Nanobody replacements against a Bacillota antitoxin

The target was the antitoxin component of a Bacillota toxin-antitoxin system: MSFPNRDAQILAHILEYCNRVEKTLSRFGRNFDIFLEDQDYMDSVSMNLLQIGELAGKFSDAYVQETKPQMDWRAIKNMRNMFAHDYGSMDKDRIWQTATEDIPALKAYCERALTEDF

Starting nanobody (numbered sequentially, like the target): QVQLVESGGGLVQAGGSLRLSCAASGYISSIYYIGWYRQAPGKERELVAGINLRGDDAYYADSVKGRFTISRDNAKNTVYLQMNSLKPEDTAVYYCAAKRTMFMPFSYWGQGTQVTVSS

Predicted structure:
């Protein structure tokens, strides 16, 4: 039985969540002070980041090894530790930096990889 | 530009301790995370410990948990690796490395410091 490329499907799903983060930033406003004052904004961004982390944990070992010079999949997989350890100590600066700096880089990586590597 | 300079390596008997230091300089405000890698002869580099610059999130590889402790001194822009209960298997060149953001790979590397644990 022939299966689709599972790692490519994972990348496509990660890309969808990257786009949802960007849509959330556009909807609420790309402004850190607005982010800090709106729990719904923080929750929406955080939920999409957690989904990306879950998906990153599903890559084949071969894909992770081959691509680790380009993306830190271990850090992405373990991103839930940023939220799960201590809800009261959630680092809003770190979430904001991830959403505004890491997500565009991850999105660009996914777009290029889906076009060129599969 | 970020520069990382390791120190504190050396020769130690099994069961002994060493403390490695990683002094960071340059545009250190751009650094998210600093880690210690090690590479034994003929083996691949492995991440053994890491810490974010706030100091509230530390990682340890299973092979060193309970024996190694990573810590930081923000006033000195220095990260420490306290290595206790050293074993011959810990013999390696230890590299300090840093990453700018959570998702991107470690991109700044020190020159390395040799740790040798004799039986």
């Amino acid at each position: 039985m022939s299966f689709p490329n599972r790692d490519a499907q994972i990348l496509a799903h990660i890309l969808e969540y990257c786009n949802r983060v960007e849509k959330t930033l556009s909807r609420f406003g790309r402004n850190f002070d607005i982010f800090l004052e709106d729990q719904d904004y923080m929750d929406s961004v955080s939920m999409n980041l957690l989904q990306i982390g879950e998906l990153a944990g599903k890559f084949s070992d071969a894909y992770v090894q081959e691509t680790k010079p380009q993306m830190d999949w271990r850090a992405i997989k373990n991103m839930r530790n940023m939220f799960a350890h201590d809800y009261g100590s959630m680092d809003k600066d770190r979430i904001w930096q991830t959403a505004t700096e890491d997500i565009p880089a991850l999105k660009a990586y996914c777009e290029r990889a889906l076009t060129e590597d599969f | 530009q970020v520069q990382l300079v390791e120190s504190g390596g050396g020769l130690v008997q099994a069961g002994g301790s060493l403390r490695l230091s990683c002094a960071a300089s340059g545009y250190i405000s751009s650094i998210y995370y600093i880690g210690w890698y090690r590479q034994a002869p003929g083996k691949e580099r492995e991440l053994v410990a890491g810490i974010n610059l706030r100091g509230d999130d530390a990682y340890y590889a299973d092979s060193v948990k309970g024996r190694f402790t990573i810590s930081r001194d923000n006033a000195k822009n220095t990260v420490y690796l306290q290595m206790n209960s050293l074993k011959p298997e810990d013999t390696a060149v230890y590299y300090c490395a840093a990453k700018r953001t959570m998702f991107m790979p470690f991109s700044y590397w020190g020159q390395g410091t040799q740790v040798t644990v004799s039986s």

All structures and effects here were computed, and none was confirmed experimentally.

1. The Tyr32Lys/Asn52Asp candidate, built from the starting design, was predicted to be the stronger binder. In CDR1, Tyr32 had rested against the target's Arg94, whereas lysine formed salt bridges with its Glu101 and Asp102. In CDR2, Asp52 turned a marginal contact with that arginine into a salt bridge. Matching charges at both spots plausibly outweighed the salt bridges lost by the binder's Arg54 and Arg100. This became the running best.

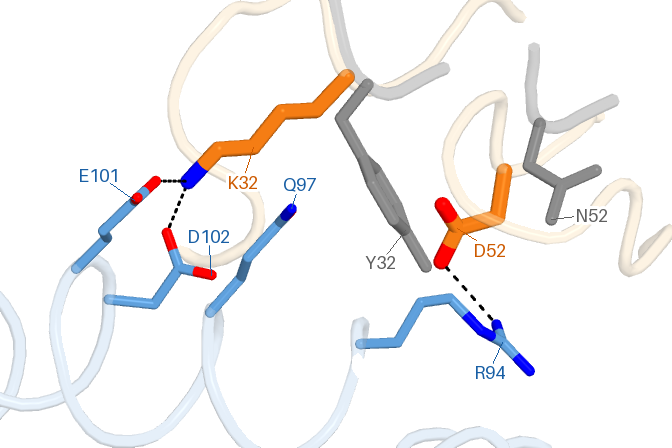
Tyr32Lys/Asn52Asp near target Arg94, Glu101 and Asp102, with old side chains gray, new ones orange and target residues blue. Only one of the repeated predictions is pictured each time, with dashes for its possible hydrogen bonds; the text counts only contacts that most of the models share.

2. Thr101Asn/Pro105Ala in CDR3 was likely an improvement. Thr101 had only grazed the target's Asp102, while asparagine hydrogen-bonded to its backbone. Alanine gave up proline's packing on target Pro69 but made a backbone hydrogen bond with target Gln70, perhaps using the amide hydrogen that proline lacks. Both were carried forward.

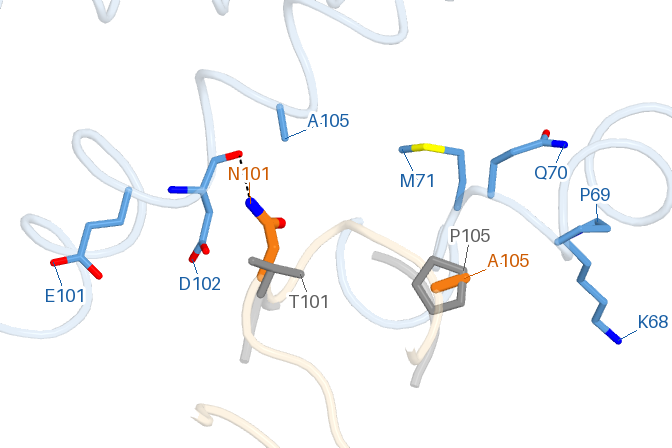
Thr101Asn/Pro105Ala with target Pro69, Gln70 and Asp102.

3. Arg100Tyr/Phe103Val was expected to lower affinity. Arg100 had contributed little contact, and tyrosine found no stable partner. Phe103 had occupied a largely hydrophobic patch including the target's Ile76, Met79, Ile103 and Leu106. Valine retained part of it but lost Met79 and Ile103, suggesting it was too short. Neither replacement was kept.

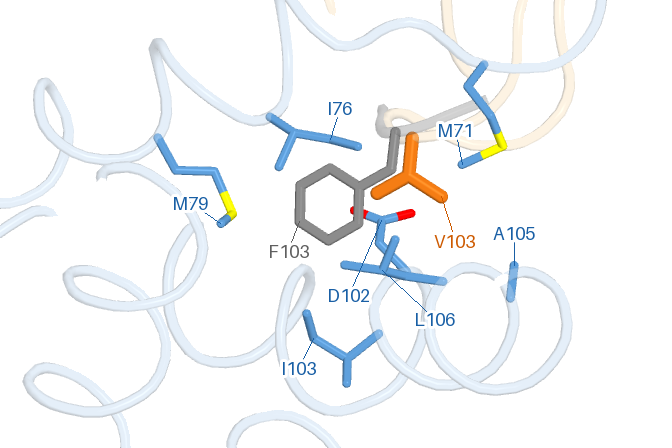
Phe103Val among target Ile76, Met79, Ile103 and Leu106.

4. Relative to the running best, Tyr33Ser/Tyr59Asp/Phe103Leu strengthened the predicted association. Tyr59 in CDR2 had leaned on the target's Arg74; aspartate formed a salt bridge there and hydrogen-bonded to target Asn78. The backbone of binder Tyr60 also engaged that arginine. Leu103 preserved phenylalanine's hydrophobic partners, while Ser33 dropped only a faint contact. The new charge pair was a plausible contributor, though it was not isolated. All three entered the running best.

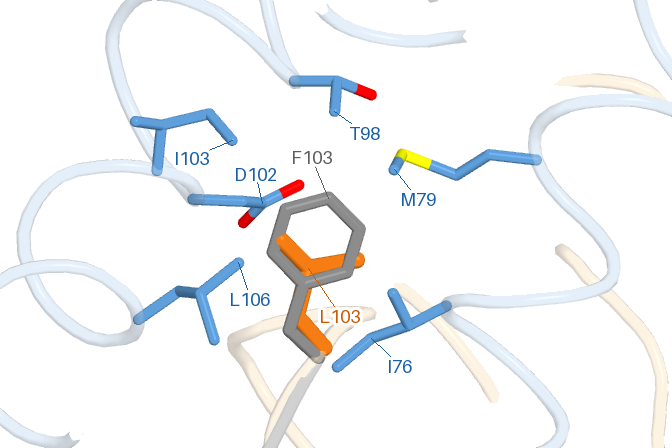
Phe103Leu among target Ile76, Met79, Ile103 and Leu106.

5. With Asp59Gln/Ala105Asn present, the binder's hold was predicted to loosen greatly. Neutral glutamine lost aspartate's links to the target's Arg74 and Asn78, and the binder's Tyr60 backbone bond went too. Asn105 kept alanine's contacts and added a hydrogen bond to the backbone of target Lys68, apparently without compensating. The pair was discarded.

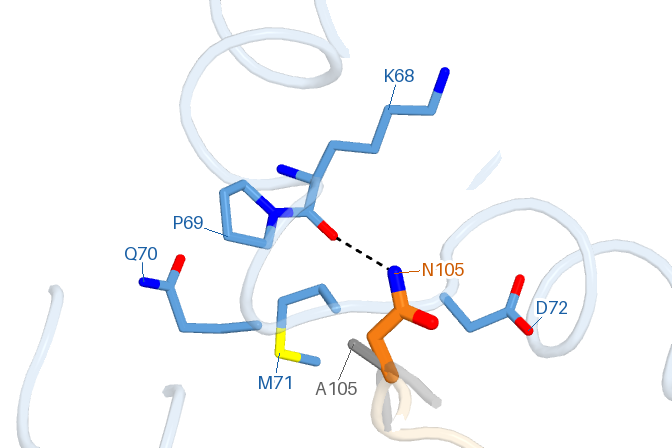
Asn105 from Ala105Asn beside target Lys68, Gln70 and Met71.

6. The Asn101Asp/Phe106Leu candidate was modelled as a much weaker binder and was dropped. It had no reliable docked arrangement, so its contacts could not be read. Asn101 had bonded to the backbone of the target's Asp102, and an aspartate there might repel that acidic neighborhood. Phe106 had only brushed target Asp72, although it could have helped shape CDR3.

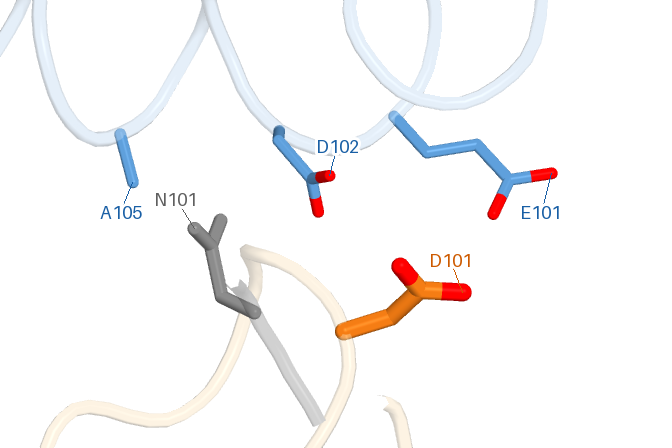
Asn101Asp laid onto the earlier design's pose, near target Glu101 and Asp102.

7. Arg54Tyr/Asp59Met was likely a setback. Arg54 in CDR2 had hydrogen-bonded to the target's Thr98 and paired with its Asp102; tyrosine instead lay against target Asp93, Arg94 and Gln97, hydrogen-bonding to the first. Met59 merely packed against target Arg74. Trading salt bridges for neutral contacts seemed a poor exchange on this charged surface, and the running best stood.

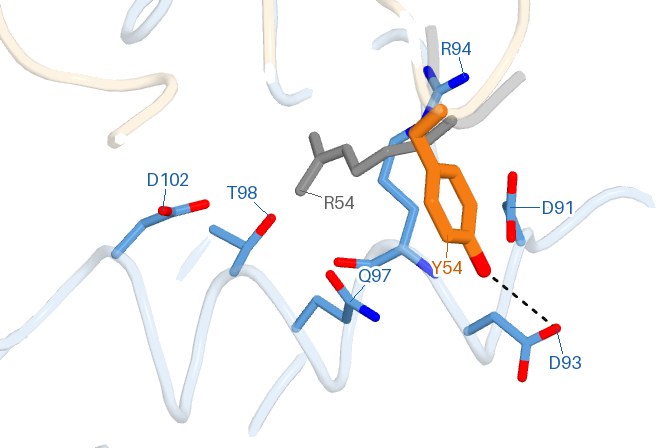
Arg54Tyr near target Asp93, Arg94, Gln97 and Asp102.

8. Lys32Tyr/Asp59Tyr/Leu103Phe, which restored three starting residues, was expected to lower affinity sharply. The tyrosines gave up the salt bridges to the target's Glu101, Asp102 and Arg74, and binder Asp52 lost its own to target Arg94. Phenylalanine kept all of leucine's contacts and added target Thr98, so the lost charge pairs were the likelier cause. None was retained.

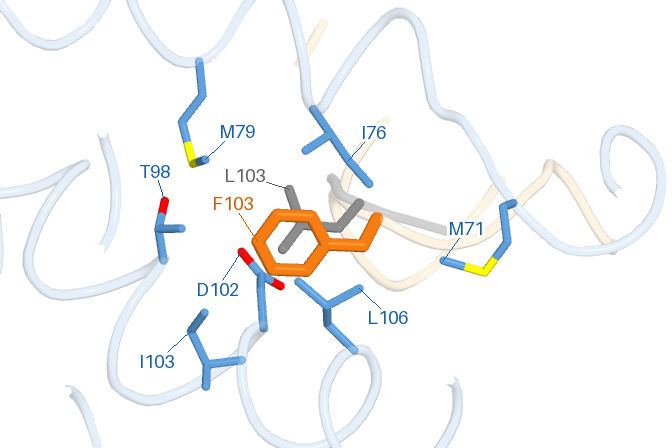
Leu103Phe among target Ile76, Met79, Thr98 and Leu106.

9. Met102Arg/Met104Leu in CDR3 left the predicted association essentially unaltered. Where Met102 had made only glancing contacts, arginine formed a salt bridge with the target's Asp102 and a hydrogen bond with its Gln97. However, binder Arg54 shifted from that aspartate to target Asp93, so one arginine may simply have displaced another. Leu104 packed against target Met71 and Ala105 as methionine had. The running best was unchanged.

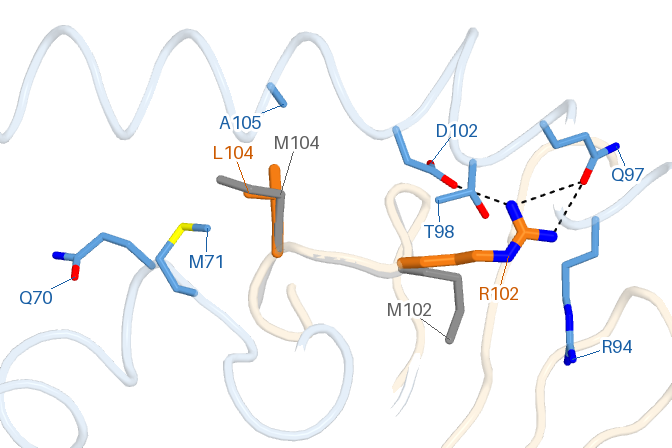
Met102Arg/Met104Leu with target Met71, Gln97, Asp102 and Ala105.

10. Given Asp52Gly/Asp57Glu/Lys99Thr, the hold was predicted to loosen greatly, with no trustworthy model of the complex. Both aspartates had paired with the target's Arg94, and Lys99 in CDR3 with its Asp72. Glycine and threonine removed charges, while glutamate kept the charge but lengthened the reach. Any of these could have mattered, and all were left behind.

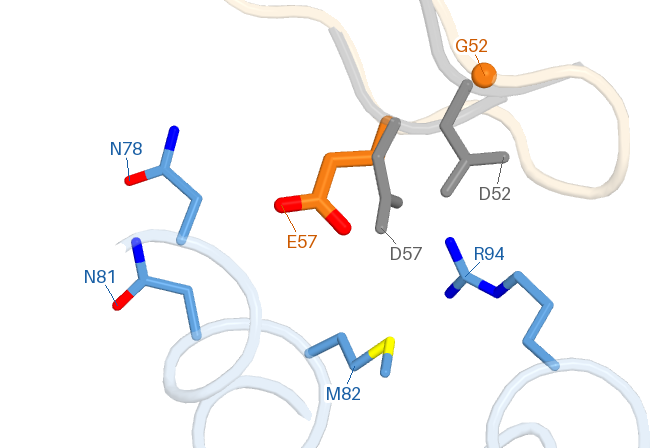
Asp52Gly/Asp57Glu laid onto the earlier design's pose, near target Asn78, Met82 and Arg94.

11. The Ala58Thr/Met104Leu candidate was computed to bind neither more strongly nor more weakly. Position 58 in CDR2 had no lasting target contact with either side chain. Leucine again matched methionine against the target's Met71 and Ala105, suggesting that either medium-sized hydrophobe suited this spot. The pair was not adopted.

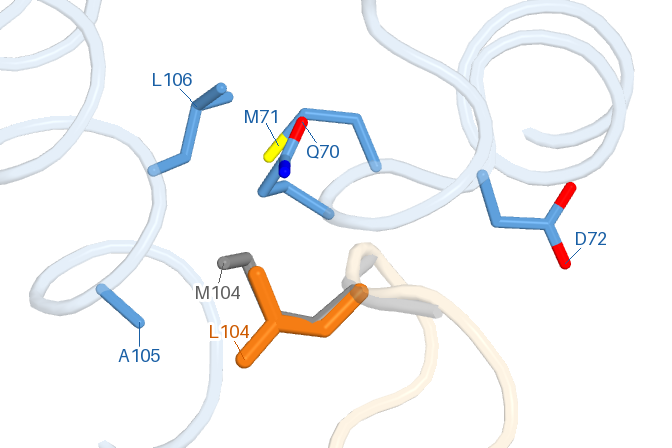
Met104Leu beside target Met71 and Ala105.

12. Asp57Ser/Leu103Phe/Ala105Met was likely a major setback. Serine reduced the salt bridge with the target's Arg94 to a slight touch, and phenylalanine again preserved the hydrophobic contacts. Met105 kept the backbone bond to target Gln70 but exchanged packing on its Met71 for Pro69 and Asp72. The missing charge or the added bulk could have been responsible. The running best remained.

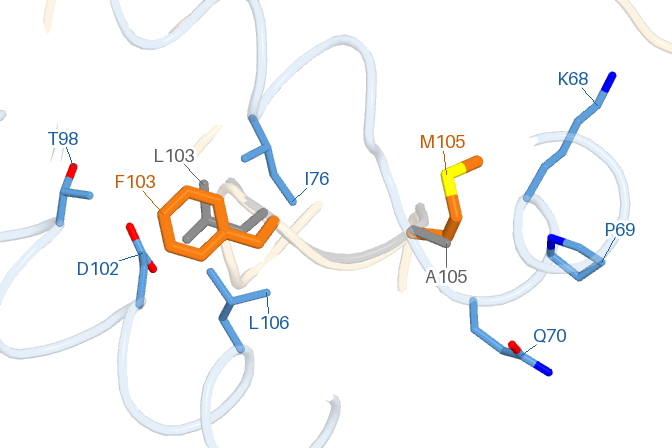
Leu103Phe/Ala105Met with target Pro69, Gln70, Ile76 and Leu106.

13. Arg54Ile/Gly55Lys/Asp59Gln was expected to lower affinity. Lys55 gained salt bridges with the target's Asp91 and Asp93, which glycine had not reached. But Ile54 swapped arginine's polar links for packing on target Gln97, and Gln59 scarcely reached target Arg74. The new pairs apparently failed to cover those losses, and the candidate was set aside.

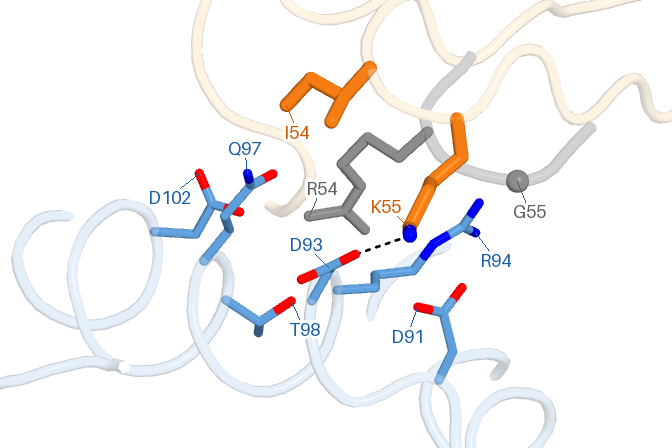
Arg54Ile/Gly55Lys near target Asp91, Asp93, Gln97 and Asp102.

14. Lys32Asp/Met104Arg greatly weakened the predicted association, leaving no dependable binding geometry. Aspartate would put a negative charge where lysine had paired with the target's Glu101 and Asp102. Arginine would put a positive one against its nonpolar Met71 and Ala105. Both looked like chemical mismatches, and neither was carried forward.

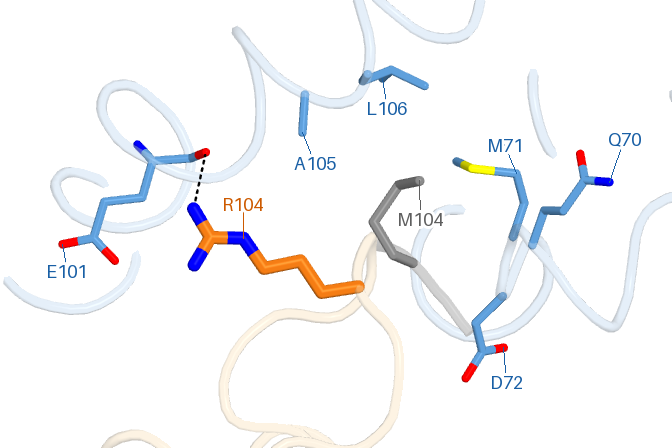
Met104Arg near target Met71, Asp72 and Ala105.

15. With Met102Asn/Ala105Ser, the hold was predicted to loosen markedly. Asn102 made the same faint contacts as methionine. Ser105 kept the backbone bond to the target's Gln70 and added a hydrogen bond to the backbone of its Pro69, but lost packing on its Met71. These small shifts did not explain so large a drop. The running best stayed.

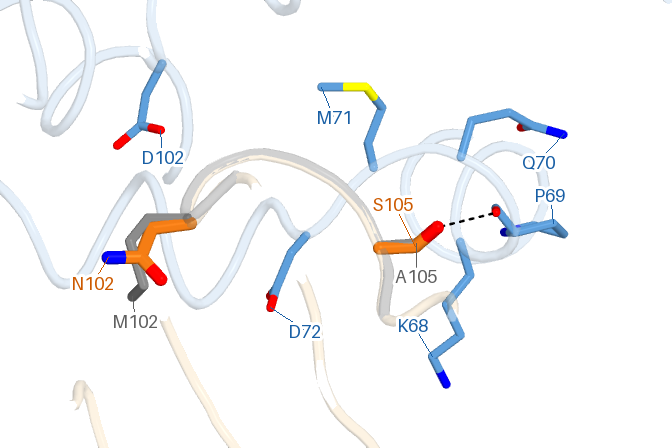
Met102Asn/Ala105Ser with target Pro69, Gln70, Met71 and Asp102.

16. The Lys32Arg/Met104His candidate was predicted to be a far weaker binder, without a credible docked structure, and was dropped. Arginine preserved the positive charge that had faced the target's Glu101 and Asp102, but in a bulkier form. Histidine brought a polar ring to where methionine had met target Met71 and Ala105. Their effects could not be separated.

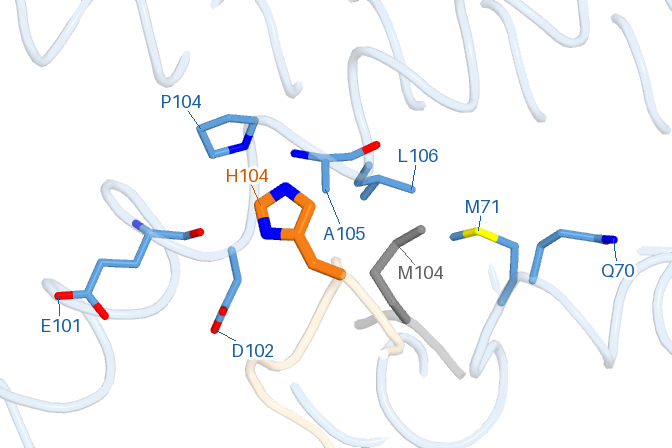
Met104His laid onto the earlier design's pose, near target Met71, Ala105 and Leu106.

The best design overall was candidate 4, carrying Tyr32Lys/Tyr33Ser/Asn52Asp/Tyr59Asp/Thr101Asn/Phe103Leu/Pro105Ala. It had a confidently modelled interface and was predicted to bind far better than the start: QVQLVESGGGLVQAGGSLRLSCAASGYISSIKSIGWYRQAPGKERELVAGIDLRGDDADYADSVKGRFTISRDNAKNTVYLQMNSLKPEDTAVYYCAAKRNMLMAFSYWGQGTQVTVSS

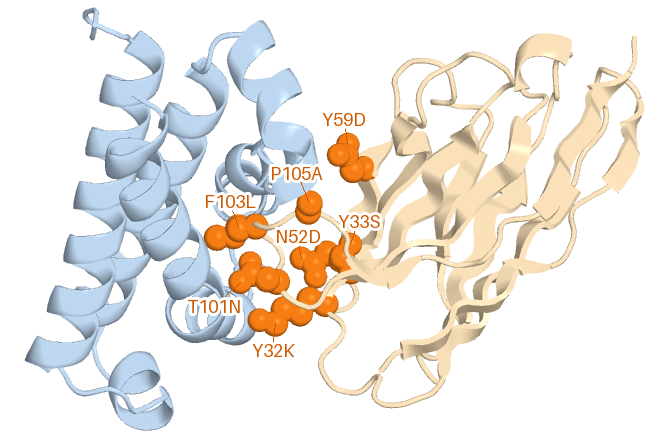
The final complex, with the target pale blue, the binder pale orange and side chains that differ from the start as orange spheres.

The predictions favored matched charges around a hydrophobic CDR3 anchor, though every replacement was tested in combination. On the binder, Asp52 and Asp57 paired with the target's Arg94, and Asp59 with its Arg74. Binder Lys32 and Arg54 served the acidic target patch at Glu101 and Asp102, while binder Lys99 met target Asp72.

In CDR3, the models favored leucine at 103 for the target's Ile76, Met79, Ile103 and Leu106, with phenylalanine reaching the same patch. Methionine or leucine suited 104. Binder Asn101 bonded to the backbone of target Asp102, and binder Leu103 and Ala105 made backbone bonds to target Asp72 and Gln70.

The combinations to avoid, by these predictions, were those that removed the paired charges, placed acids near the acidic patch, shortened 103 to valine, put polar groups at 104 or enlarged the alanine at 105.